# Residue replacements in a minibinder against a DUF1223 protein

The starting design is a 63-residue minibinder that sets its first helix and first strand against a DUF1223 domain-containing protein from Burkholderiales.

Target: MKKLLLGGALALAAQSAWALGCSATSGAQTVALVELYTSEGCSSCPPADAFLASRRSAGLHAGQAVLLALHVDYWNYIGWTDPFSRKAFTERQRWLSDLAHTRTIYTPEFFVAGKELRNWEGGLNAAVARINAMPARAGIAIKLDAPAAAGLPVRIDAQGPPGAALHVALIQQSATSKVTAGENGGRTLKHAFVVRDWLAPTVLGKDGKASLARWLTLPPGATPDTMGVSAFVQTDQGDVLQALTLNACPAQAAKTL

Starting design: NDDDLFDMVRREVEKFLEDNPGLKAYLRPFRDDDDKKFIVRVIIKDEDDREVYDFKVKFDLDD

In silico complex, binder last:
């Protein structure tokens, strides 16, 4: 009498796109947070950008890794102002470096679950697999309503150790930029998983919980079908306890609003 | 290899920074295939975000 045909994991993955809006909930294993610090003003950065962009088609799924590209601002004064750059991303890179007791930061630089990965081209898959083998120490649920006009409504619930922080980022899945000056002058650069906004962190309370509901403003020129939301829980010691990413609902629904 | 050369430069910059609190460094490795060099640009800034040093460390790649 057991109906096992409903236990197919593949059916559950397909169903997440058809709920009332888009939703996802983190699982029992830790998803690796992968952060690339990069710049359009950095001539050694395009190969790292391309590497990051290729990870999904190379089989690194969203259930294994959340992928982020963070554009730093410290090359902006040497010939090209990177339109994706934010001082806050440089400050985060410095913070991660300070936790590792270093005062040098560089581009391109990878972090996996808050730890620098020097040999990213050969070492990323193994680093992700090590994180995925660990039981999650936090939980995250993301609910996205259909995009409207200039915004993306998001609700996020997190649980974990009290005092850890919930971080939320608006991600543009792909972007193209014509660079007219500086080290990459005359090139058209392609980016993936570009962080376009980063919310103030929400600290988990004494009950080990945090909730937020926000209206994320889409950046100029972005369409809802190119966007997504990534969230993660990180301690003040830099440990990433869980991560989750969710693409926005289909643009067709957004355009009919 | 290029990672070893970069790490060598980074360690020397870190040593310098140990003796100079308040300074911070920004490194950019790159390869110049035409001149067959590996280059690390090093920019050092003070607490006010003013550039104090800007230099390149160059390594020949045809050895």
């Amino acid at each position: 009498m057991k109906k096992l045909l409903l236990g197919g994991a593949l059916a559950l993955a397909a169903q997440s796109a058809w709920a009332l809006g888009c939703s996802a909930t983190s699982g029992a294993q830790t998803v690796a947070l992968v952060e690339l610090y990069t710049s359009e003003g950095c001539s050694s950065c395009p190969p790292a950008d391309a590497f990051l962009a290729s990870r999904r088609s190379a089989g690194l799924h969203a259930g294994q890794a959340v992928l982020l590209a963070l554009h730093v601002d410290y090359w902006n004064y040497i010939g090209w102002t990177d339109p994706f750059s934010r001082k806050a991303f440089t400050e985060r890179q410095r913070w991660l470096s300070d936790l590792a007791h270093t005062r040098t930061i560089y581009t391109p630089e990878f972090f996996v679950a808050g730890k620098e990965l020097r040999n990213w081209e050969g070492g990323l898959n193994a680093a992700v697999a090590r994180i995925n083998a660990m039981p999650a120490r936090a939980g995250i649920a993301i609910k996205l309503d259909a995009p409207a006009a200039a915004g993306l409504p998001v609700r996020i619930d997190a649980q974990g150790p009290p005092g850890a922080a919930l971080h939320v980022a608006l991600i543009q899945q792909s972007a193209t930029s014509k660079v007219t000056a500086g080290e990459n002058g005359g090139r058209t650069l392609k980016h993936a998983f570009v962080v376009r906004d980063w919310l103030a962190p929400t600290v988990l309370g004494k009950d080990g919980k945090a909730s937020l509901a926000r209206w994320l403003t889409l950046p100029p020129g972005a369409t809802p079908d190119t966007m997504g939301v990534s969230a993660f829980v990180q301690t003040d010691q830099g440990d990433v306890l869980q991560a989750l990413t969710l693409n926005a609902c289909p643009a067709q629904a957004a355009k009919t609003l | 290899n290029d990672d070893d050369l970069f790490d060598m430069v980074r360690r020397e910059v870190e040593k310098f920074l140990e003796d100079n609190p308040g300074l911070k460094a920004y490194l950019r490795p790159f390869r110049d295939d035409d001149d067959k060099k590996f280059i690390v640009r090093v920019i050092i800034k003070d607490e006010d975000d003013r550039e104090v040093y800007d230099f390149k460390v160059k390594f020949d790649l045809d050895d």

The binder's strand pairs with the target backbone at Arg103, Ile105 and Thr107. Its helix covers target Thr104 and Tyr106 and forms salt bridges with target Glu116 and Arg118. All structures and binding outcomes here are predictions, with no measurements behind them.

## 1. L17F+P21L

Binder Leu17 rests against target Arg103 and hydrogen-bonds to it through the backbone, while binder Pro21 only grazes it. The L17F+P21L variant is predicted to be a far weaker binder than the starting design, which remains the running best. No reliable pose emerges, so contacts cannot explain the loss.

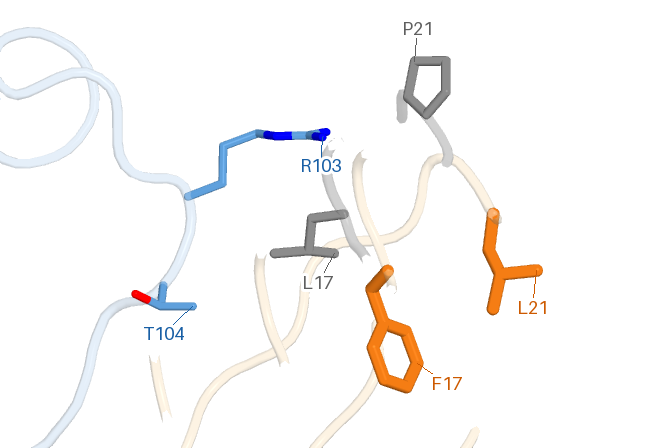
L17F+P21L overlaid on the earlier pose, with old side chains gray, new ones orange, and target Arg103 and Thr104 blue. Only one of the repeated predictions is pictured each time, with dashes for its possible hydrogen bonds; the text follows the consensus of the predictions, so the two can differ.

## 2. P21A+A25L

Binder Pro21 changes along with Ala25, whose backbone pairs with target Arg103 and Ile105. This variant is expected to associate far less readily than the running best. Its placement is uncertain. Leucine may crowd the paired strands, or losing proline may loosen the binder's loop.

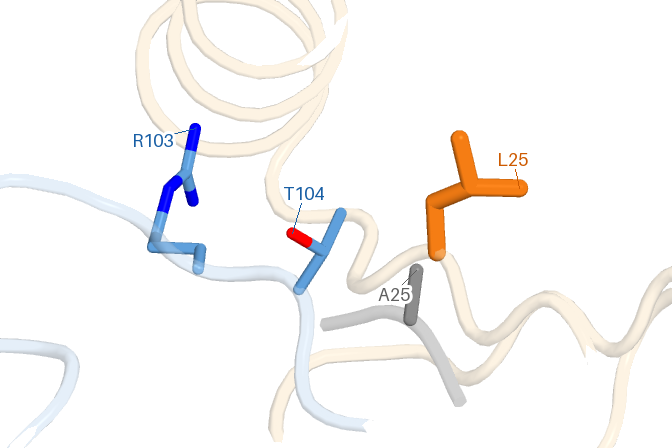
A25L overlaid on the earlier pose, beside target Arg103 and Thr104.

## 3. K24E+K45R

Binder Lys24 lies against target Arg94, and binder Lys45 brushes target Tyr77. The predicted consequence of K24E+K45R is weakened binding. Glu24 forms a salt bridge with Arg94, while Arg45 meets Tyr77 and hydrogen-bonds to the backbone of target Tyr74. These apparently favorable contacts do not account for the decline.

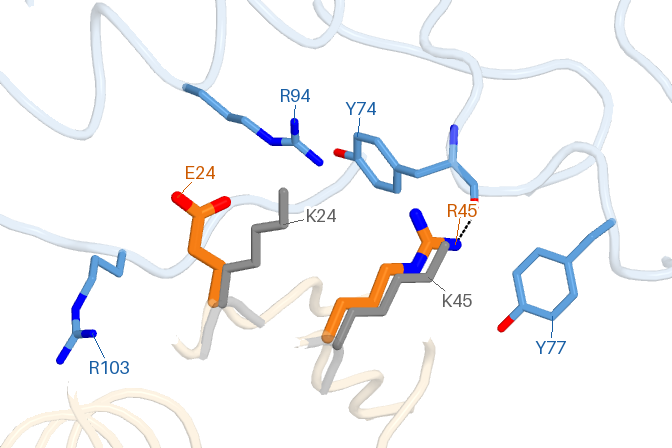
K24E+K45R with target Tyr74, Tyr77 and Arg94.

## 4. K24W+A25G

These replacements affect binder Lys24, beside target Arg94, and the backbone-paired Ala25. We would expect binding to be far stronger than the running best's, and both are carried forward. Trp24 spreads across target Arg94, Ser97, Asp98 and Arg103, and Gly25 keeps the pairing, although binder Glu51 loses its hydrogen bond to target Tyr77. The broad indole plausibly buries more surface, but glycine may also contribute.

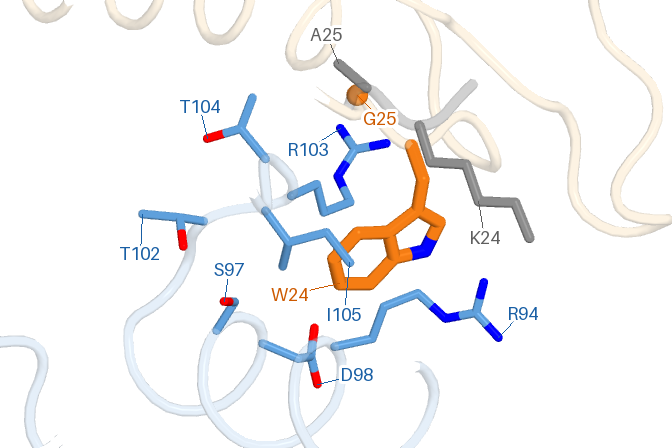
K24W+A25G with target Arg94, Ser97, Asp98, Arg103 and Ile105.

## 5. I43V+E51I

Binder Ile43, on the second strand, contacts target Trp75, while loop residue Glu51 now scarcely reaches target Tyr77. With I43V+E51I, the running best is predicted to be outperformed, and both replacements are kept. Val43 retains the Trp75 contact and Ile51 settles against Tyr77. A nonpolar side chain probably suits that ring better than a carboxylate, though neither replacement is tested alone.

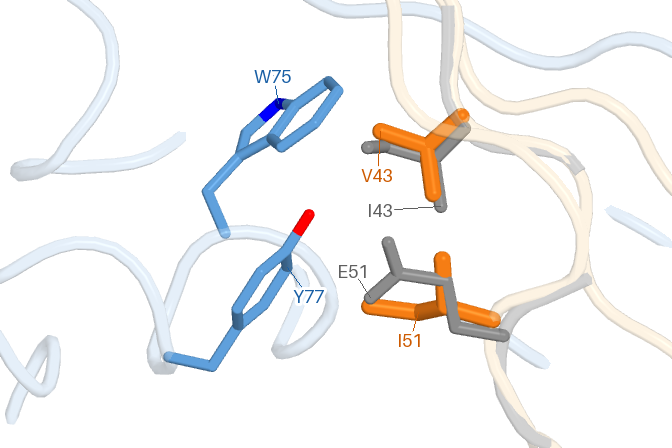
I43V+E51I with target Trp75 and Tyr77.

## 6. L23W+D54P

Binder Leu23 makes a backbone hydrogen bond to target Arg103, and binder Asp54, on the third strand, hydrogen-bonds to target Tyr77. Owing to L23W+D54P, the modelled complex strengthens, and this design becomes the running best. Trp23 keeps the backbone bond, Pro54 only skims Tyr77, and binder Arg41 gains a salt bridge to target Glu183. The benefit may be indirect, since neither replaced position gains a contact.

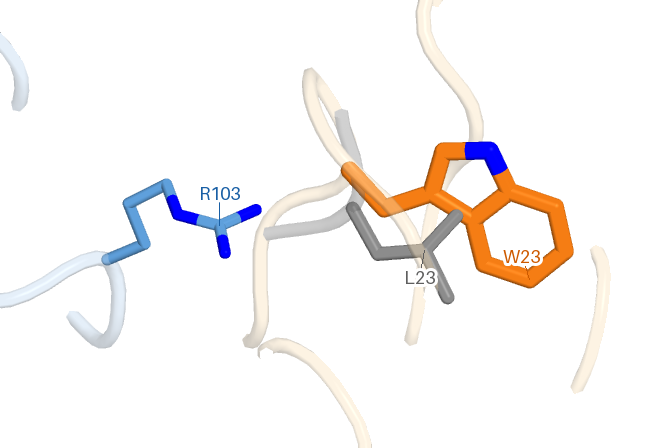
L23W beside target Arg103.

## 7. L27D+I51T

Binder Leu27 leans on target Thr104 and pairs with the backbone of target Ile105 and Thr107; binder Ile51 contacts target Tyr77. The L27D+I51T variant is a far weaker predicted binder and is set aside. The pairing survives, but Asp27 and binder Arg10 no longer pack against Thr104, and Thr51 hardly reaches Tyr77. Lost nonpolar contact and the cost of partly burying a carboxylate are both plausible causes.

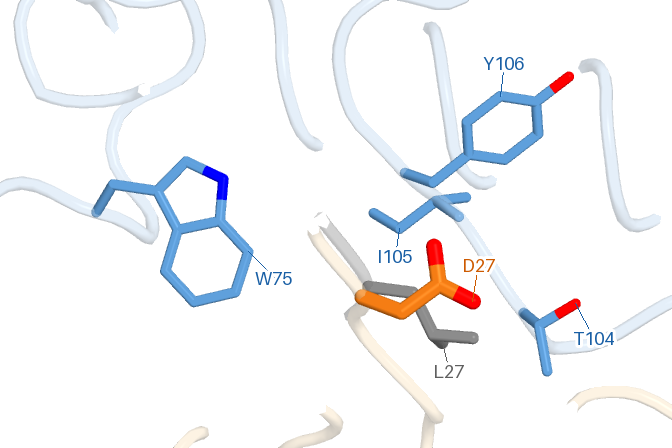
L27D with target Trp75, Thr104, Ile105 and Tyr106.

## 8. E14Q+Y26L

Binder Glu14 hydrogen-bonds to the backbone of target Arg103 and Thr104, and to the latter's hydroxyl. Binder Tyr26 nestles among target Tyr74, Trp75 and Ile105 and hydrogen-bonds to target Arg94. The variant is expected to associate far less readily than the running best. No dependable pose is found. Losing either the glutamate's charge or the aromatic ring could be responsible.

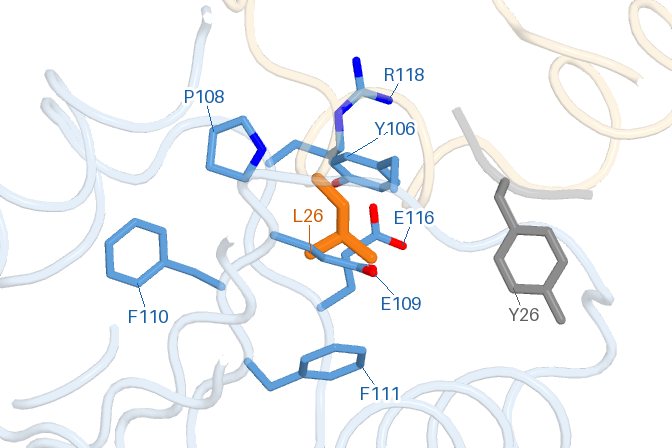
Y26L overlaid on the earlier pose, with target Tyr106, Glu109, Glu116 and Arg118.

## 9. W24R+R28M

Binder Trp24 covers target Arg94, Asp98 and Arg103, while binder Arg28 lies along target Cys42 and Trp75 and forms a salt bridge with Glu183. The computed consequence is preserved binding, so the running best stands. Arg24 forms a salt bridge with Asp98, perhaps offsetting repulsion as it packs against Arg94. Met28 keeps the packing without the charge, suggesting that this position's salt bridge is dispensable.

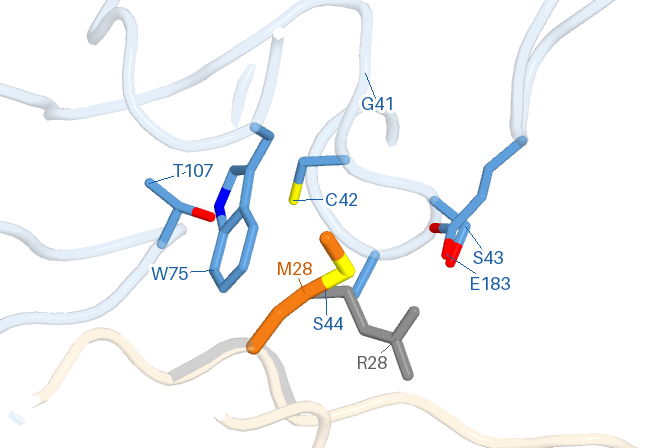
R28M with target Cys42, Trp75 and Glu183.

## 10. L17F+L27F

Binder Leu17 and Leu27 rest on target Arg103 and Thr104, respectively. We would expect L17F+L27F to bind on par with the running best, which is retained. Phe17 keeps the Arg103 contacts and Phe27 adds target Tyr106, but the binder's helix loses contacts, including Arg10's salt bridge to target Glu116. Tolerance of Phe17 here points toward P21L as the problem in design 1, although the backgrounds differ.

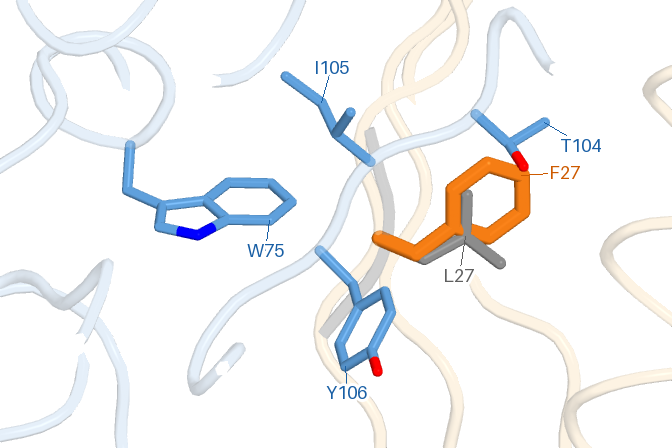
L27F with target Trp75, Thr104, Ile105 and Tyr106.

## 11. L17V+L27F

The same binder leucines, against target Arg103 and Thr104, now become valine and phenylalanine. The running best is predicted to be matched, and it stays in place. Phe27 again reaches target Tyr106, while Val17 keeps only the backbone bond to Arg103. Side-chain packing at binder position 17 therefore seems nonessential.

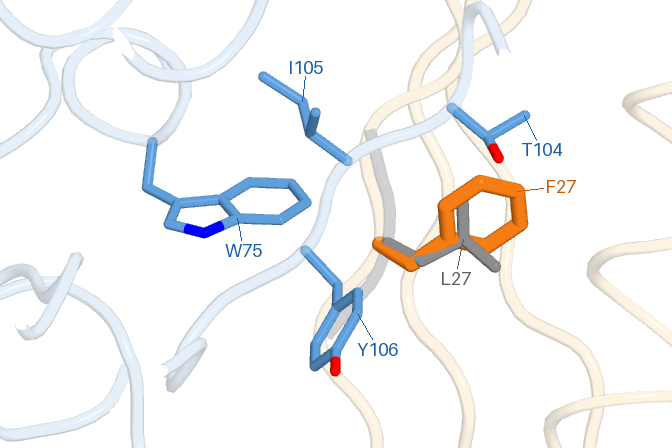
L27F in this design, with target Thr104, Ile105 and Tyr106.

## 12. F6M+D7N

On the binder's helix, Phe6 contacts target Tyr106 and Arg118, and Asp7 forms a salt bridge with that arginine. With F6M+D7N, the modelled complex stays about as strong as before, and neither replacement is adopted. Met6 retains the Tyr106 contact and Asn7 hydrogen-bonds to Arg118, apparently an adequate substitute.

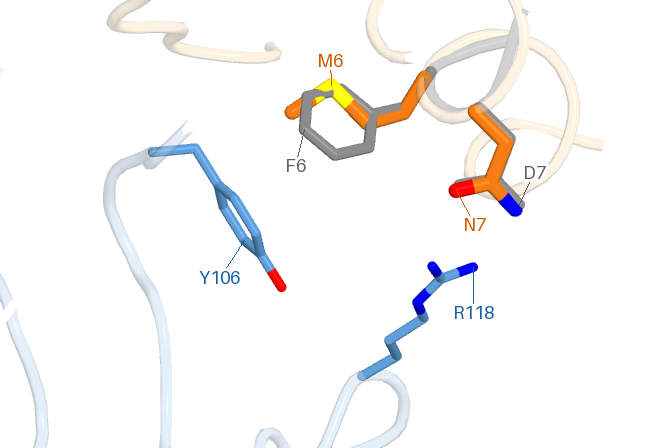
F6M+D7N with target Tyr106 and Arg118.

## 13. E14R+L27E

Binder Glu14 hydrogen-bonds to target Arg103 and Thr104, and binder Leu27 flanks the same threonine. The E14R+L27E variant is predicted to be a far weaker binder than the running best. It cannot be placed with confidence. Arginine cannot accept hydrogen bonds as glutamate does, and Glu27 puts an acid at a packing site; either could explain the result.

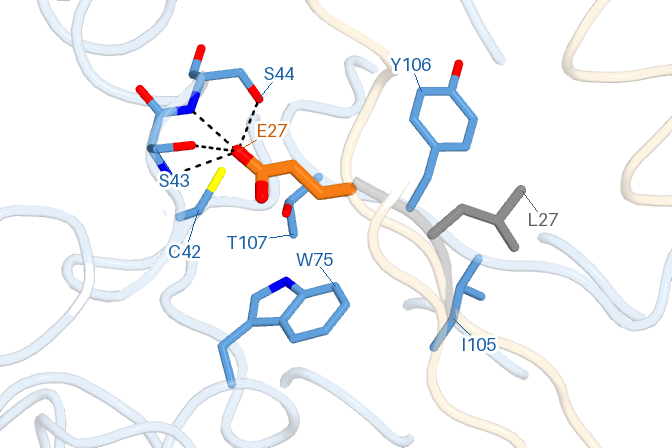
L27E with target Trp75, Ile105, Tyr106 and Thr107.

## 14. W24L+G25N

Binder Trp24 spans target Arg94, Asp98 and Arg103, and binder Gly25 pairs with the target backbone. This variant is expected to associate far less readily than the running best. Its binding geometry is unresolved. As in design 2, a larger residue at position 25 may obstruct pairing, though leucine may also cover too little of tryptophan's site.

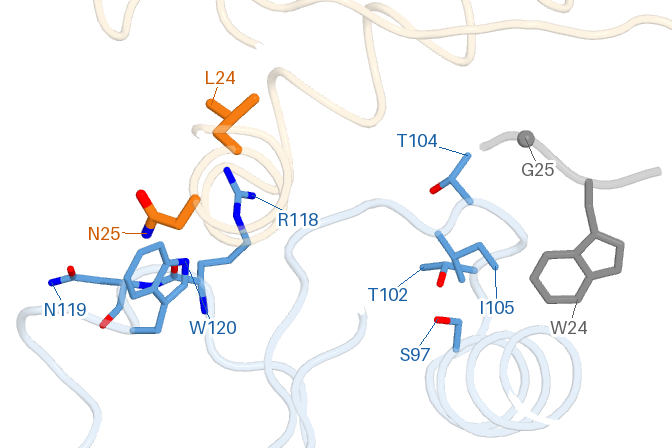
W24L+G25N overlaid on the earlier pose, with target Ser97, Thr102, Thr104 and Ile105.

## 15. L27K+R28Q

Binder Leu27 touches target Thr104, and binder Arg28 engages target Cys42, Trp75 and Glu183. The predicted consequence of L27K+R28Q is preserved binding, leaving the running best unchanged. Lys27 keeps both pairing and packing, probably because its long aliphatic stem can stand in for leucine. Gln28 retains Cys42 and Trp75 but releases Glu183, again suggesting that this salt bridge is optional.

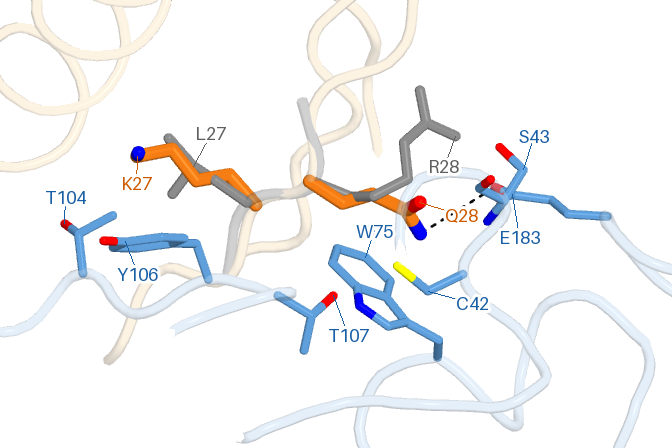
L27K+R28Q with target Cys42, Trp75, Thr104 and Glu183.

## The final design and what the target favors

The overall best is design 6, which carries L23W+K24W+A25G+I43V+E51I+D54P. It is predicted to bind far more strongly than the starting design, through a confidently modelled interface.

Final design: NDDDLFDMVRREVEKFLEDNPGWWGYLRPFRDDDDKKFIVRVVIKDEDDRIVYPFKVKFDLDD

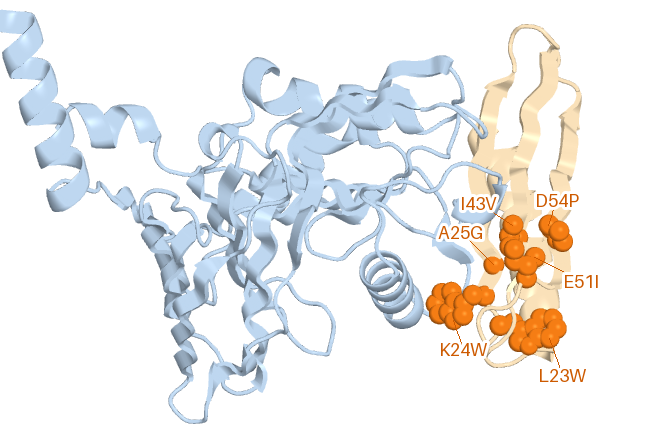
The final complex, with the target pale blue, the binder pale orange, and side chains that differ from the start as orange spheres.

The predictions favor a binder strand whose positions 25 and 27 pair with the backbone of target Arg103, Ile105 and Thr107. Side-chain preferences are inferences, because every replacement has a partner. On the binder, position 24 suits a broad tryptophan or a long arginine that reaches target Asp98, and position 25 suits glycine or alanine. Position 27 accepts leucine, phenylalanine or lysine against target Thor104. At position 28, reach toward target Cys42 and Trp75 seems to matter more than charge.

The favored designs keep binder Glu14 bonded to the target loop and binder Tyr26 beside target Tyr74 and Trp75. The best also has nonpolar Val43 and Ile51 near target Trp75 and Tyr77, together with Trp23 and Pro54. Binder positions 6, 7 and 17 are more forgiving. The predictions argue against acids at position 27 and larger side chains at 25, and suggest caution in replacing binder Glu14, Pro21 or Tyr26.